# Substitutions in a nanobody against a Moraxella thioredoxin family protein

Target, a Moraxella thioredoxin family protein or one domain of it: MSPYLTSQPLSFDAIALLTKLGHDRHALRHMEATEFSALRHQILAALQASDTPAWYLLGTDGCHLCHEAQSIIHTALSVCAQMPTVCALDLADAADERLVDLLGRHIPILMTDSQLLCYPFGLMDIIPLASSV

Starting nanobody, numbered sequentially along the chain: QVQLVESGGGLVQAGGSLRLSCGASGTFYSILTMGWYRQASGKQRELVASIFGSKNPRYADSVKGRFTISRDNAKNTVYLQMNSLKPEDTAVYYCKASVRGEGEWEEYWGQGTQVTVSS

This is the structural model for those sequences.
């Protein structure tokens, strides 16, 4: 059995970090790079996704704001020299229910290589992140 | 504001089935979670089932295998299929929705629908 094809439960450290979001969508904005990379890997594993050099839009089926977020992201990236690939992921696919509990209230979430950007966000939040890619 | 309207409650004999529906209407951007809670007379309200999006259901241990929650996002409607009903399932069943506005997260409750299971 390949572990690549199975969902991974969130680590204690990942749960602790995500718990900081609570009602503060900005709680994780200034994470140390190695720490964020580990958290990002945990989130992707919980959603049965490979950790590729892409941005991920975390949402769910029936989320109208997720369509709005896709439009905002597309507009921001259209004026950037580098255009990272943006892949949609459905938070409802998480096997670890705690991921839904911790992130669900904050969707849509743009997960870049450096930040979890929780809605609302706009062009001025996204363009600097794409410029540093 | 969001309004939740339950339907499908009633009186049924033990071993029978009922299907509850809860439709959401009003001004909102996204309904992220919908679910069912129940309250028997003299008891605290308890979670029965909830669903995030259209495919992440959760169930109380007491109803696993007997109840199925499902959701039609096009109609903003959640359903609870209740099979193999027992007298201890007798309660008022409440619909709950967690709604994402533009920068706001809010919870709404329906007025409830009575389910009575006779032996």
């Amino acid at each position: 059995m390949s572990p690549y094809l199975t969902s991974q439960p969130l680590s204690f450290d990942a749960i602790a970090l995500l718990t900081k979001l609570g009602h503060d969508r900005h709680a994780l904005r200034h994470m140390e790079a190695t720490e964020f990379s580990a958290l990002r890997h945990q989130i992707l594993a919980a959603l049965q996704a490979s950790d590729t050099p892409a941005w991920y839009l975390l949402g769910t089926d029936g989320c109208h704001l997720c369509h709005e977020a896709q439009s905002i992201i597309h507009t921001a990236l259209s004026v950037c020299a580098q255009m990272p690939t943006v892949c949609a992921l459905d938070l409802a696919d998480a096997a670890d229910e705690r991921l839904v509990d911790l992130l669900g209230r904050h969707i849509p979430i743009l997960m870049t290589d450096s930040q979890l950007l929780c809605y609302p966000f706009g062009l001025m939040d996204i363009i600097p992140l794409a410029s540093s890619v | 504001q969001v309004q939740l309207v339950e339907s499908g409650g009633g009186l049924v004999q033990a071993g029978g089935s009922l299907r509850l529906s809860c439709g959401a209407s009003g001004t909102f951007y996204s309904i992220l979670t919908m679910g069912w809670y129940r309250q028997a007379s003299g008891k605290q309200r308890e979670l029965v089932a909830s669903i995030f999006g259209s495919k992440n259901p959760r169930y109380a241990d007491s109803v696993k295998g007997r109840f199925t929650i499902s959701r039609d996002n096009a109609k903003n409607t959640v359903y609870l299929q209740m099979n193999s009903l027992k007298p201890e399932d007798t309660a008022v069943y409440y619909c709950k929705a967690s709604v994402r506005g533009e920068g706001e997260w809010e919870e709404y409750w329906g007025q409830g629908t009575q389910v009575t299971v006779s032996s």

The site on the target includes the stretch from Thr60 to Leu65, a largely helical, acid-rich region from Asp90 to Ile107, and a loop carrying Tyr119 and Pro120. All structures and outcomes here come from computation, not measurement. Each variant is compared with the reference, the best design so far, which begins as the starting nanobody.

1. Leu32Phe/Ser54Phe/Arg100Tyr is predicted to bind much worse. In the reference, CDR1 Leu32 rests against target Ile107, CDR2 Ser54 hydrogen-bonds to target Asp61, and CDR3 Arg100 bonds to the backbone of target Ile107 and Tyr119. Aromatic rings may fit these positions poorly, but the variant has no reliable placement to inspect.

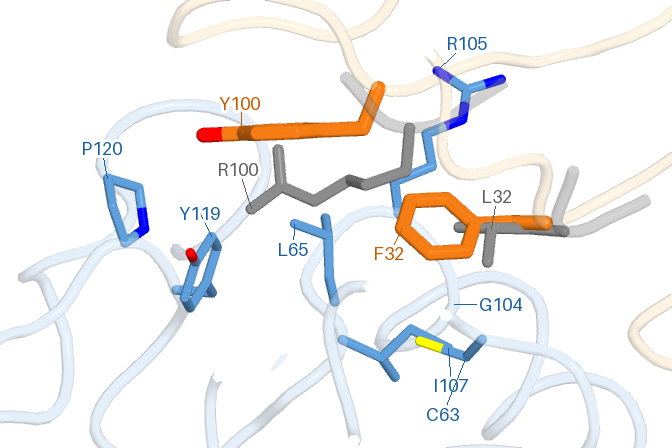
Arg100Tyr and Leu32Phe near target Ile107 and Tyr119, with old side chains gray, new ones orange and target residues blue. These views use one predicted model apiece and draw its polar contacts as dashes; the text counts only contacts that most of the models share.

2. Ser30Phe/Gly53Glu is expected to hurt badly. CDR1 Ser30 hydrogen-bonds to the backbone of target His64 and Leu65, which a phenyl ring cannot do. Glutamate at CDR2 position 53 could also repel target Asp61, although no dependable pose emerges to confirm either idea.

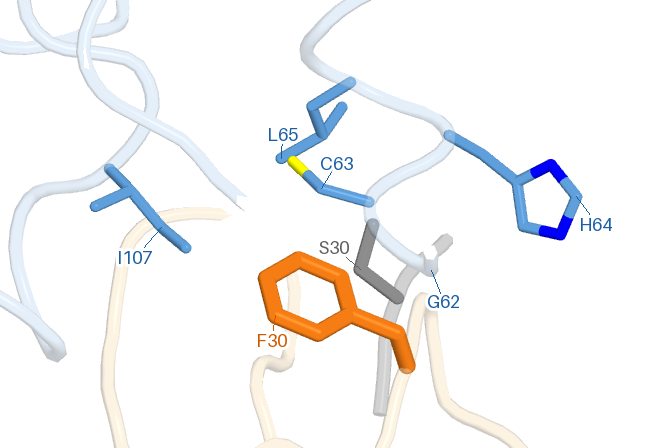
Ser30Phe near target Cys63, His64 and Leu65.

3. With Ser30Arg/Leu32Met/Arg58Gly, the modelled interaction gets far weaker. The binder's position becomes uncertain. Likely costs include replacing the compact Ser30 and deleting the salt bridges from CDR2 Arg58 to target Glu97 and Asp101.

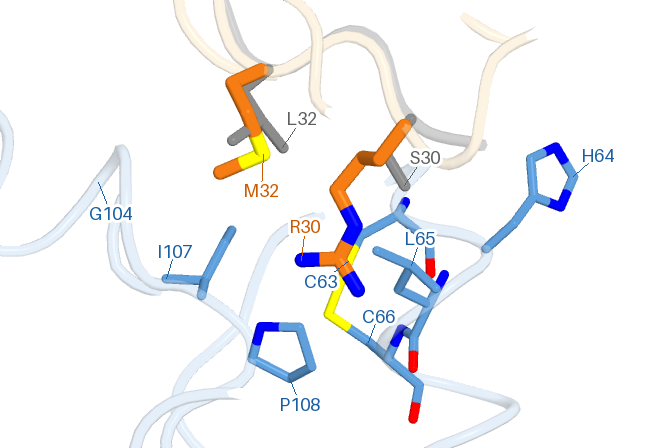
Ser30Arg and Leu32Met overlaid on the reference pose, near target Cys63 and Ile107.

4. Tyr29Asp/Lys55Tyr/Trp105Gln is predicted to diminish binding sharply. In the reference, CDR1 Tyr29 meets target Leu65, CDR2 Lys55 pairs with target Asp90 and Asp93, and CDR3 Trp105 lies against target Arg105. Losing two rings and a complementary charge may explain why no trustworthy pose is found.

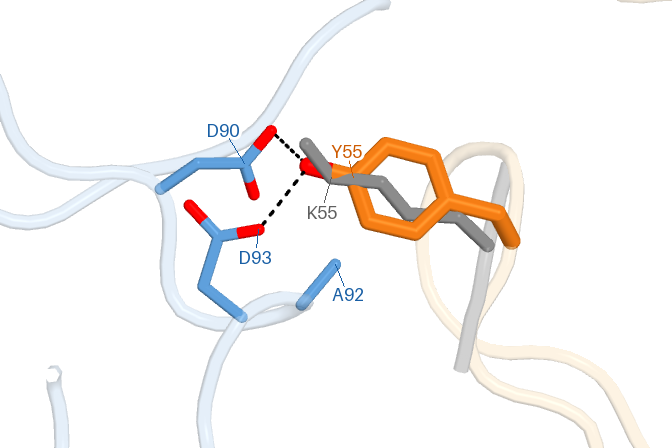
Lys55Tyr near target Asp90, Ala92 and Asp93.

5. Phe52His/Gly103Ala/Trp105Tyr is predicted to bind far worse. CDR2 Phe52 nestles among target Thr60, Leu91, Ala92, Val100 and Gly104, a mostly nonpolar patch that probably suits histidine less well. The variant cannot be placed reliably, and the two CDR3 substitutions may contribute.

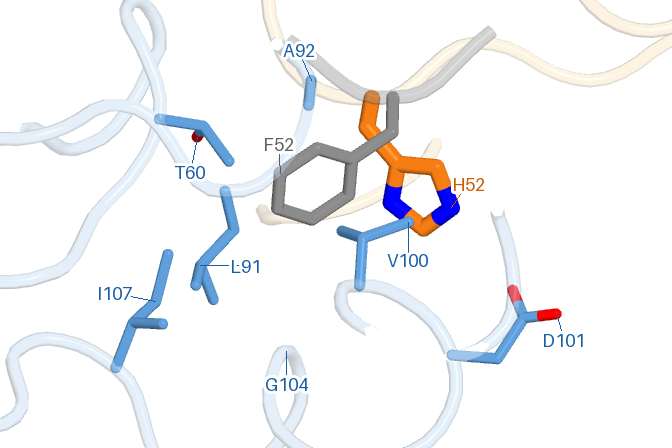
Phe52His near target Thr60, Leu91 and Val100.

6. Asn56Leu/Glu102Ile/Trp105Tyr is expected to help. CDR2 position 56 trades backbone hydrogen bonds to target Ala92 and Ala94 for packing against Ala92, Glu97 and Val100. CDR3 Ile102 reaches target Pro120, where glutamate had no lasting contact, and Tyr105 keeps a ring against target Arg105. Added nonpolar contact plausibly explains the gain, and all three substitutions enter the reference.

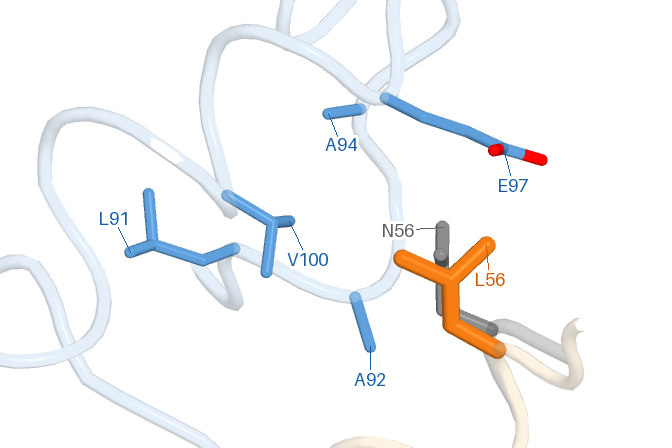
Asn56Leu near target Ala92, Glu97 and Val100.

7. Ser30Arg/Ser54Leu/Arg58Leu greatly weakens the modelled interaction. No credible pose results. The substitutions remove side chains that bond to the target's His64–Leu65 backbone, Asp61, Glu97 and Asp101, and leucine is probably a poor partner for those acids.

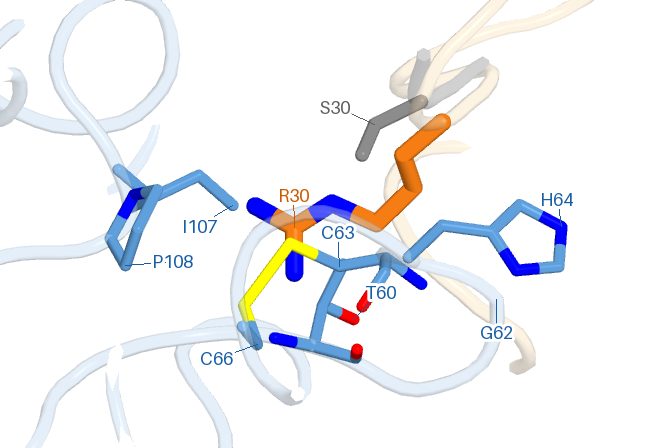
Ser30Arg overlaid on the reference pose, near target Cys63 and His64.

8. Val99Ala/Gly103Tyr is predicted to boost binding. In CDR3, Tyr103 lies against target Pro120, which glycine only grazed, and aromatic rings often pair well with proline. Ala99, like valine, makes no persistent contact, but could influence loop shape. Binder Arg100 gains a bond to the target His106 backbone, while Tyr29 leaves target Leu65. Both substitutions are carried forward.

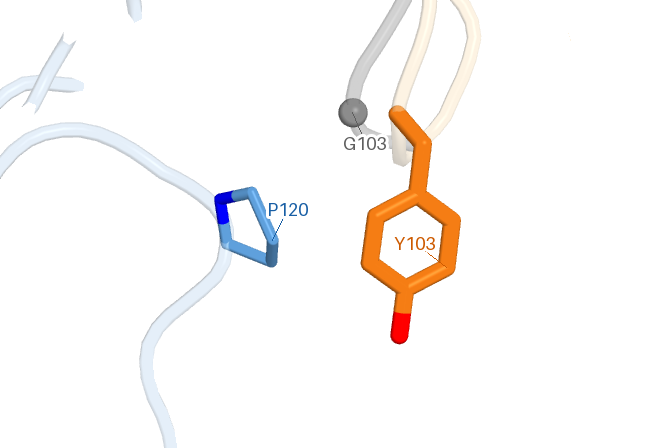
Gly103Tyr beside target Pro120.

9. Phe28Gly/Leu32Ile leaves predicted binding about the same. Ile32 preserves leucine's contacts with target Cys63 and Ile107, and the discarded CDR1 Phe28 ring had no stable partner on the target. New bonds from Tyr29 and Ser30 to target His64 may offset the loss of Arg100's bond to target His106. The reference stays.

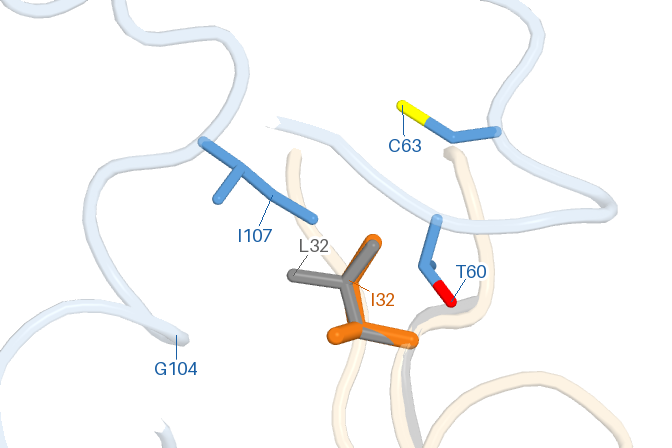
Leu32Ile near target Cys63 and Ile107.

10. Tyr29Phe/Leu32Ile is expected to make little difference. Tyr29 now only brushes target His64, so its hydroxyl seems dispensable here. Ile32 again meets target Cys63 and Ile107, and Arg100 again loses its bond to target His106.

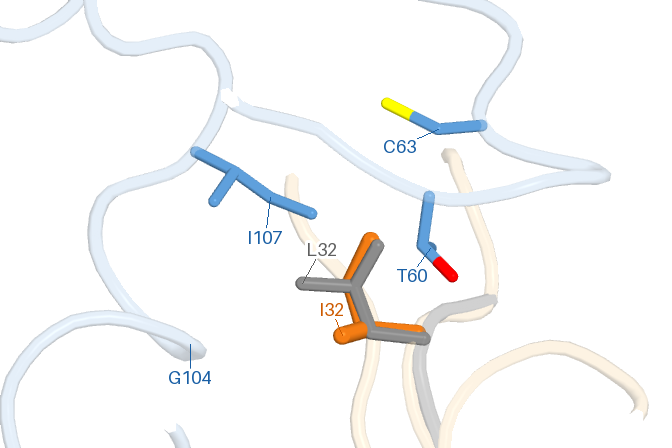
Leu32Ile with target Thr60, Cys63 and Ile107.

11. With Leu56Asn/Tyr103Phe, the modelled interaction holds roughly steady. Asn56 gives up target Val100 but regains a backbone bond to target Ala92, so leucine appears optional. Phe103 still covers target Pro120, suggesting that the ring matters more than the hydroxyl.

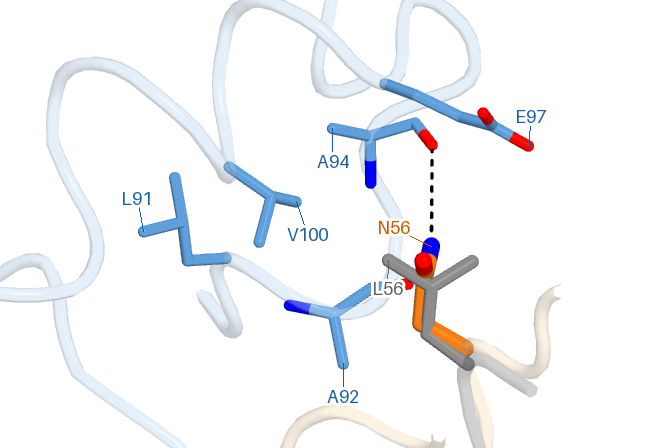
Leu56Asn near target Ala92 and Val100.

12. Tyr29Phe/Ile31Pro/Gly101Ser is predicted to bind much worse. The replaced residues had only glancing contacts, but binder Ser30 loses its hold on target Cys63, His64 and Leu65. The adjacent proline might distort CDR1, though this variant does not isolate it.

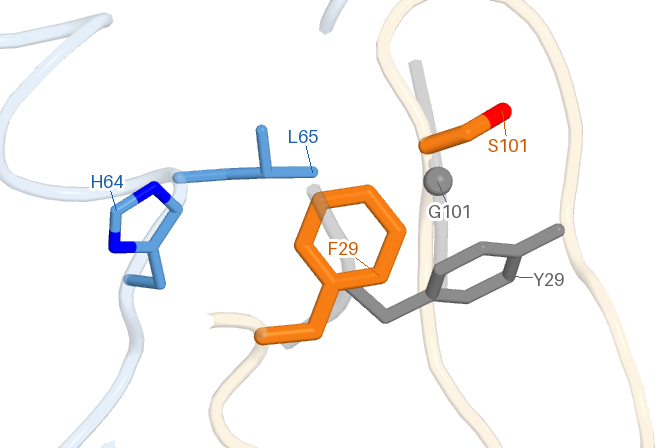
Tyr29Phe and Gly101Ser near target His64 and Leu65.

13. Leu32Ile/Gly101Ser/Glu107Asp has no clear effect on predicted binding. Ile32 keeps its partners, CDR3 Ser101 skims target Leu65, and binder position 107 stays off the interface. Ile102 and Tyr103 both lose target Pro120, and Arg100 loses its bond to target His106, so the contacts do not explain the tie.

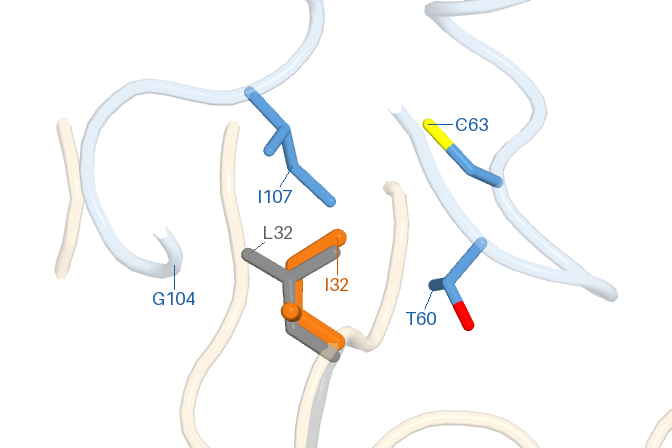
Leu32Ile beside target Cys63, Gly104 and Ile107.

14. Tyr29Phe/Gly101Ser is expected to hurt severely. No dependable pose emerges, although each substitution was tolerated separately alongside Leu32Ile. Their faint reference contacts with target His64 and Leu65 offer no explanation. The result also means that proline need not have caused the loss in variant 12.

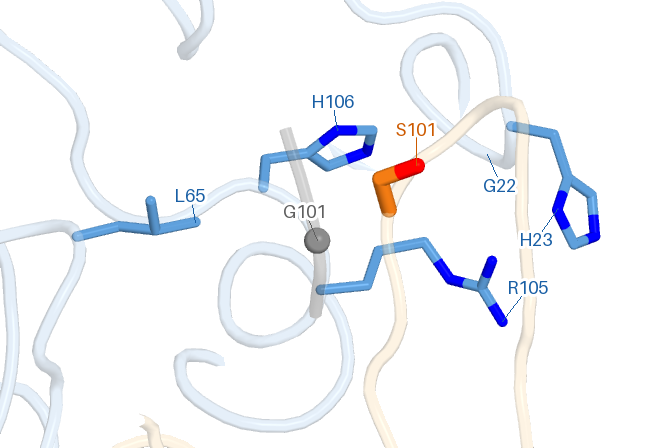
Gly101Ser overlaid on the reference pose, near target Leu65 and His106.

15. Gly101Thr/Tyr103Asp/Glu107Asp makes the modelled interaction weaker. Asp103 only grazes target Pro120, and Thr101 adds little at target Leu65. Tyr29 regains that leucine, but Arg100 loses backbone bonds to target His106 and Ile107, and framework Asn73 loses one to target Asp61. These losses may matter as much as the missing ring.

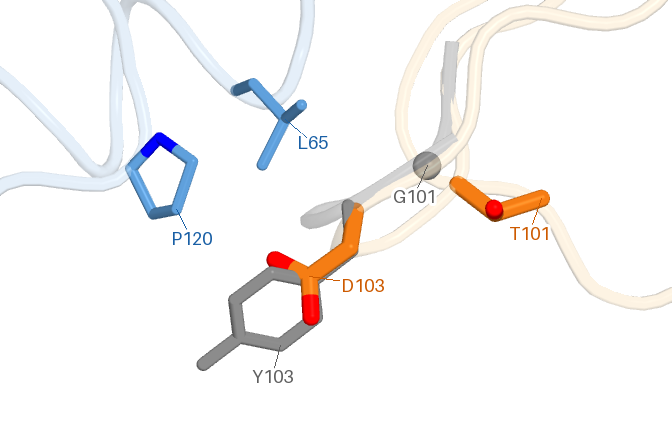
Tyr103Asp and Gly101Thr near target Pro120 and Leu65.

16. Leu56Tyr/Arg58Asn/Ile102Leu is predicted to diminish binding greatly. Tyr56 adds packing and a backbone bond at target Glu97, but Asn58 abandons the salt bridges to target Glu97 and Asp101. Leu102 keeps target Tyr119 without Pro120, and Leu32 loses target Cys63. The missing positive charge is the likeliest cost.

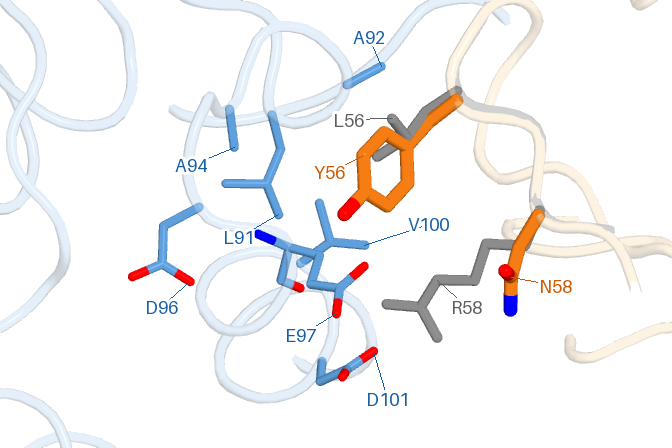
Leu56Tyr and Arg58Asn near target Glu97, Val100 and Asp101.

17. Leu32Lys/Phe52His is predicted to bind far worse. The binder has no reliable placement. Both substitutions put polar groups where nonpolar side chains met target Cys63, Ile107, Leu91 and Val100, and shedding water there is probably costly.

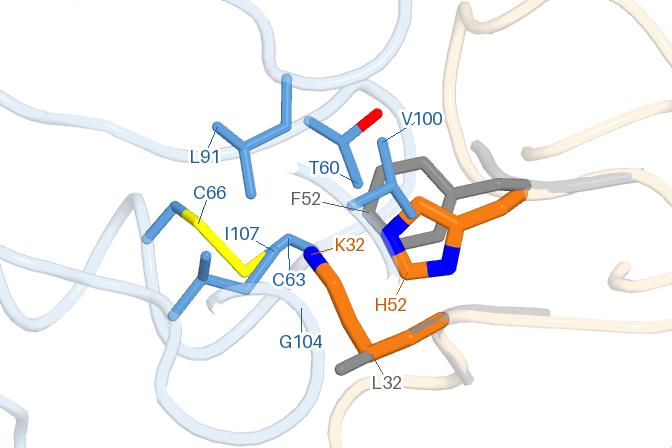
Phe52His and Leu32Lys overlaid on the reference pose, near target Cys63, Leu91 and Ile107.

18. With Gly53Arg/Pro57Leu/Arg100Lys, the modelled interaction gets much weaker. Arg53 forms a salt bridge with target Asp61, while CDR2 Leu57 stays clear of the target. Lys100 touches target Arg105 and His106 but loses arginine's backbone bonds to those residues, Ile107 and Tyr119, suggesting that charge alone cannot replace the guanidinium group. Ser30 and Leu32 also slip from target Cys63.

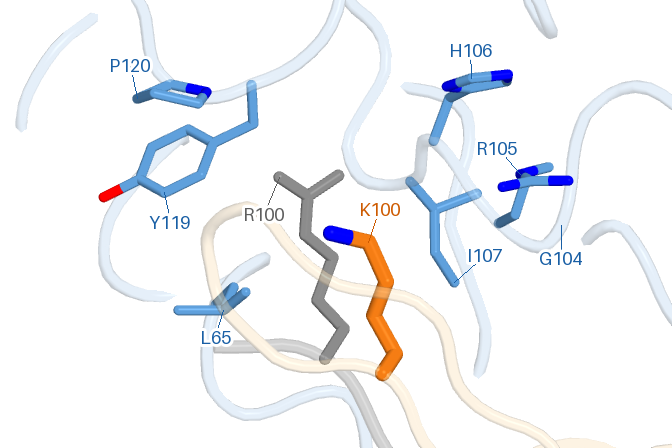
Arg100Lys near target Arg105, His106, Ile107 and Tyr119.

The best design overall is variant 8, carrying Asn56Leu/Val99Ala/Glu102Ile/Gly103Tyr/Trp105Tyr. It is predicted to bind far better than the starting nanobody, with moderate confidence in the modelled interface.

Final sequence: QVQLVESGGGLVQAGGSLRLSCGASGTFYSILTMGWYRQASGKQRELVASIFGSKLPRYADSVKGRFTISRDNAKNTVYLQMNSLKPEDTAVYYCKASARGIYEYEEYWGQGTQVTVSS

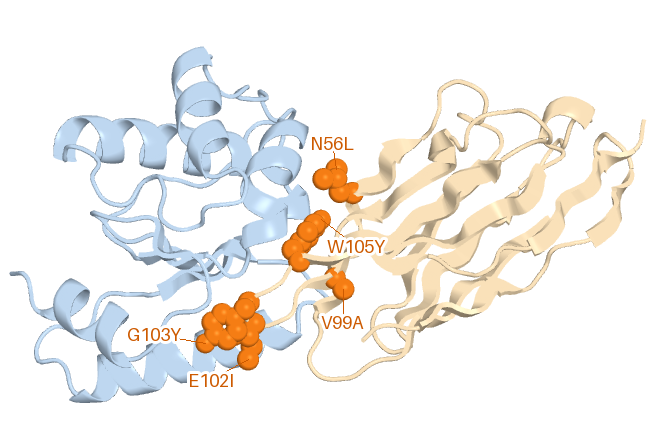
The final complex, with the target pale blue, the binder pale orange and side chains that differ from the start as orange spheres.

The predictions favor a nonpolar center surrounded by specific polar contacts, although every variant combines substitutions and individual roles remain inferences. At the center, they favor Phe52 against target Leu91 and Val100, and leucine or isoleucine at binder position 32 against target Cys63 and Ile107. Around it, Lys55 and Arg58 complement the target's acids, Ser54 and Asn73 bond to target Asp61, and Ser30 and Arg100 grip the target backbone. Position 56 accepts leucine or asparagine.

In CDR3, the predictions favor Ile102 and an aromatic residue at 103 near target Pro120, with a ring at 105 against target Arg105. They argue against bulk at binder positions 30, 53 and 54, polar groups at 32 and 52, removing the charge at 55 or 58, and replacing Arg100. Even mild substitutions such as Tyr29Phe and Gly101Ser need checking in combination.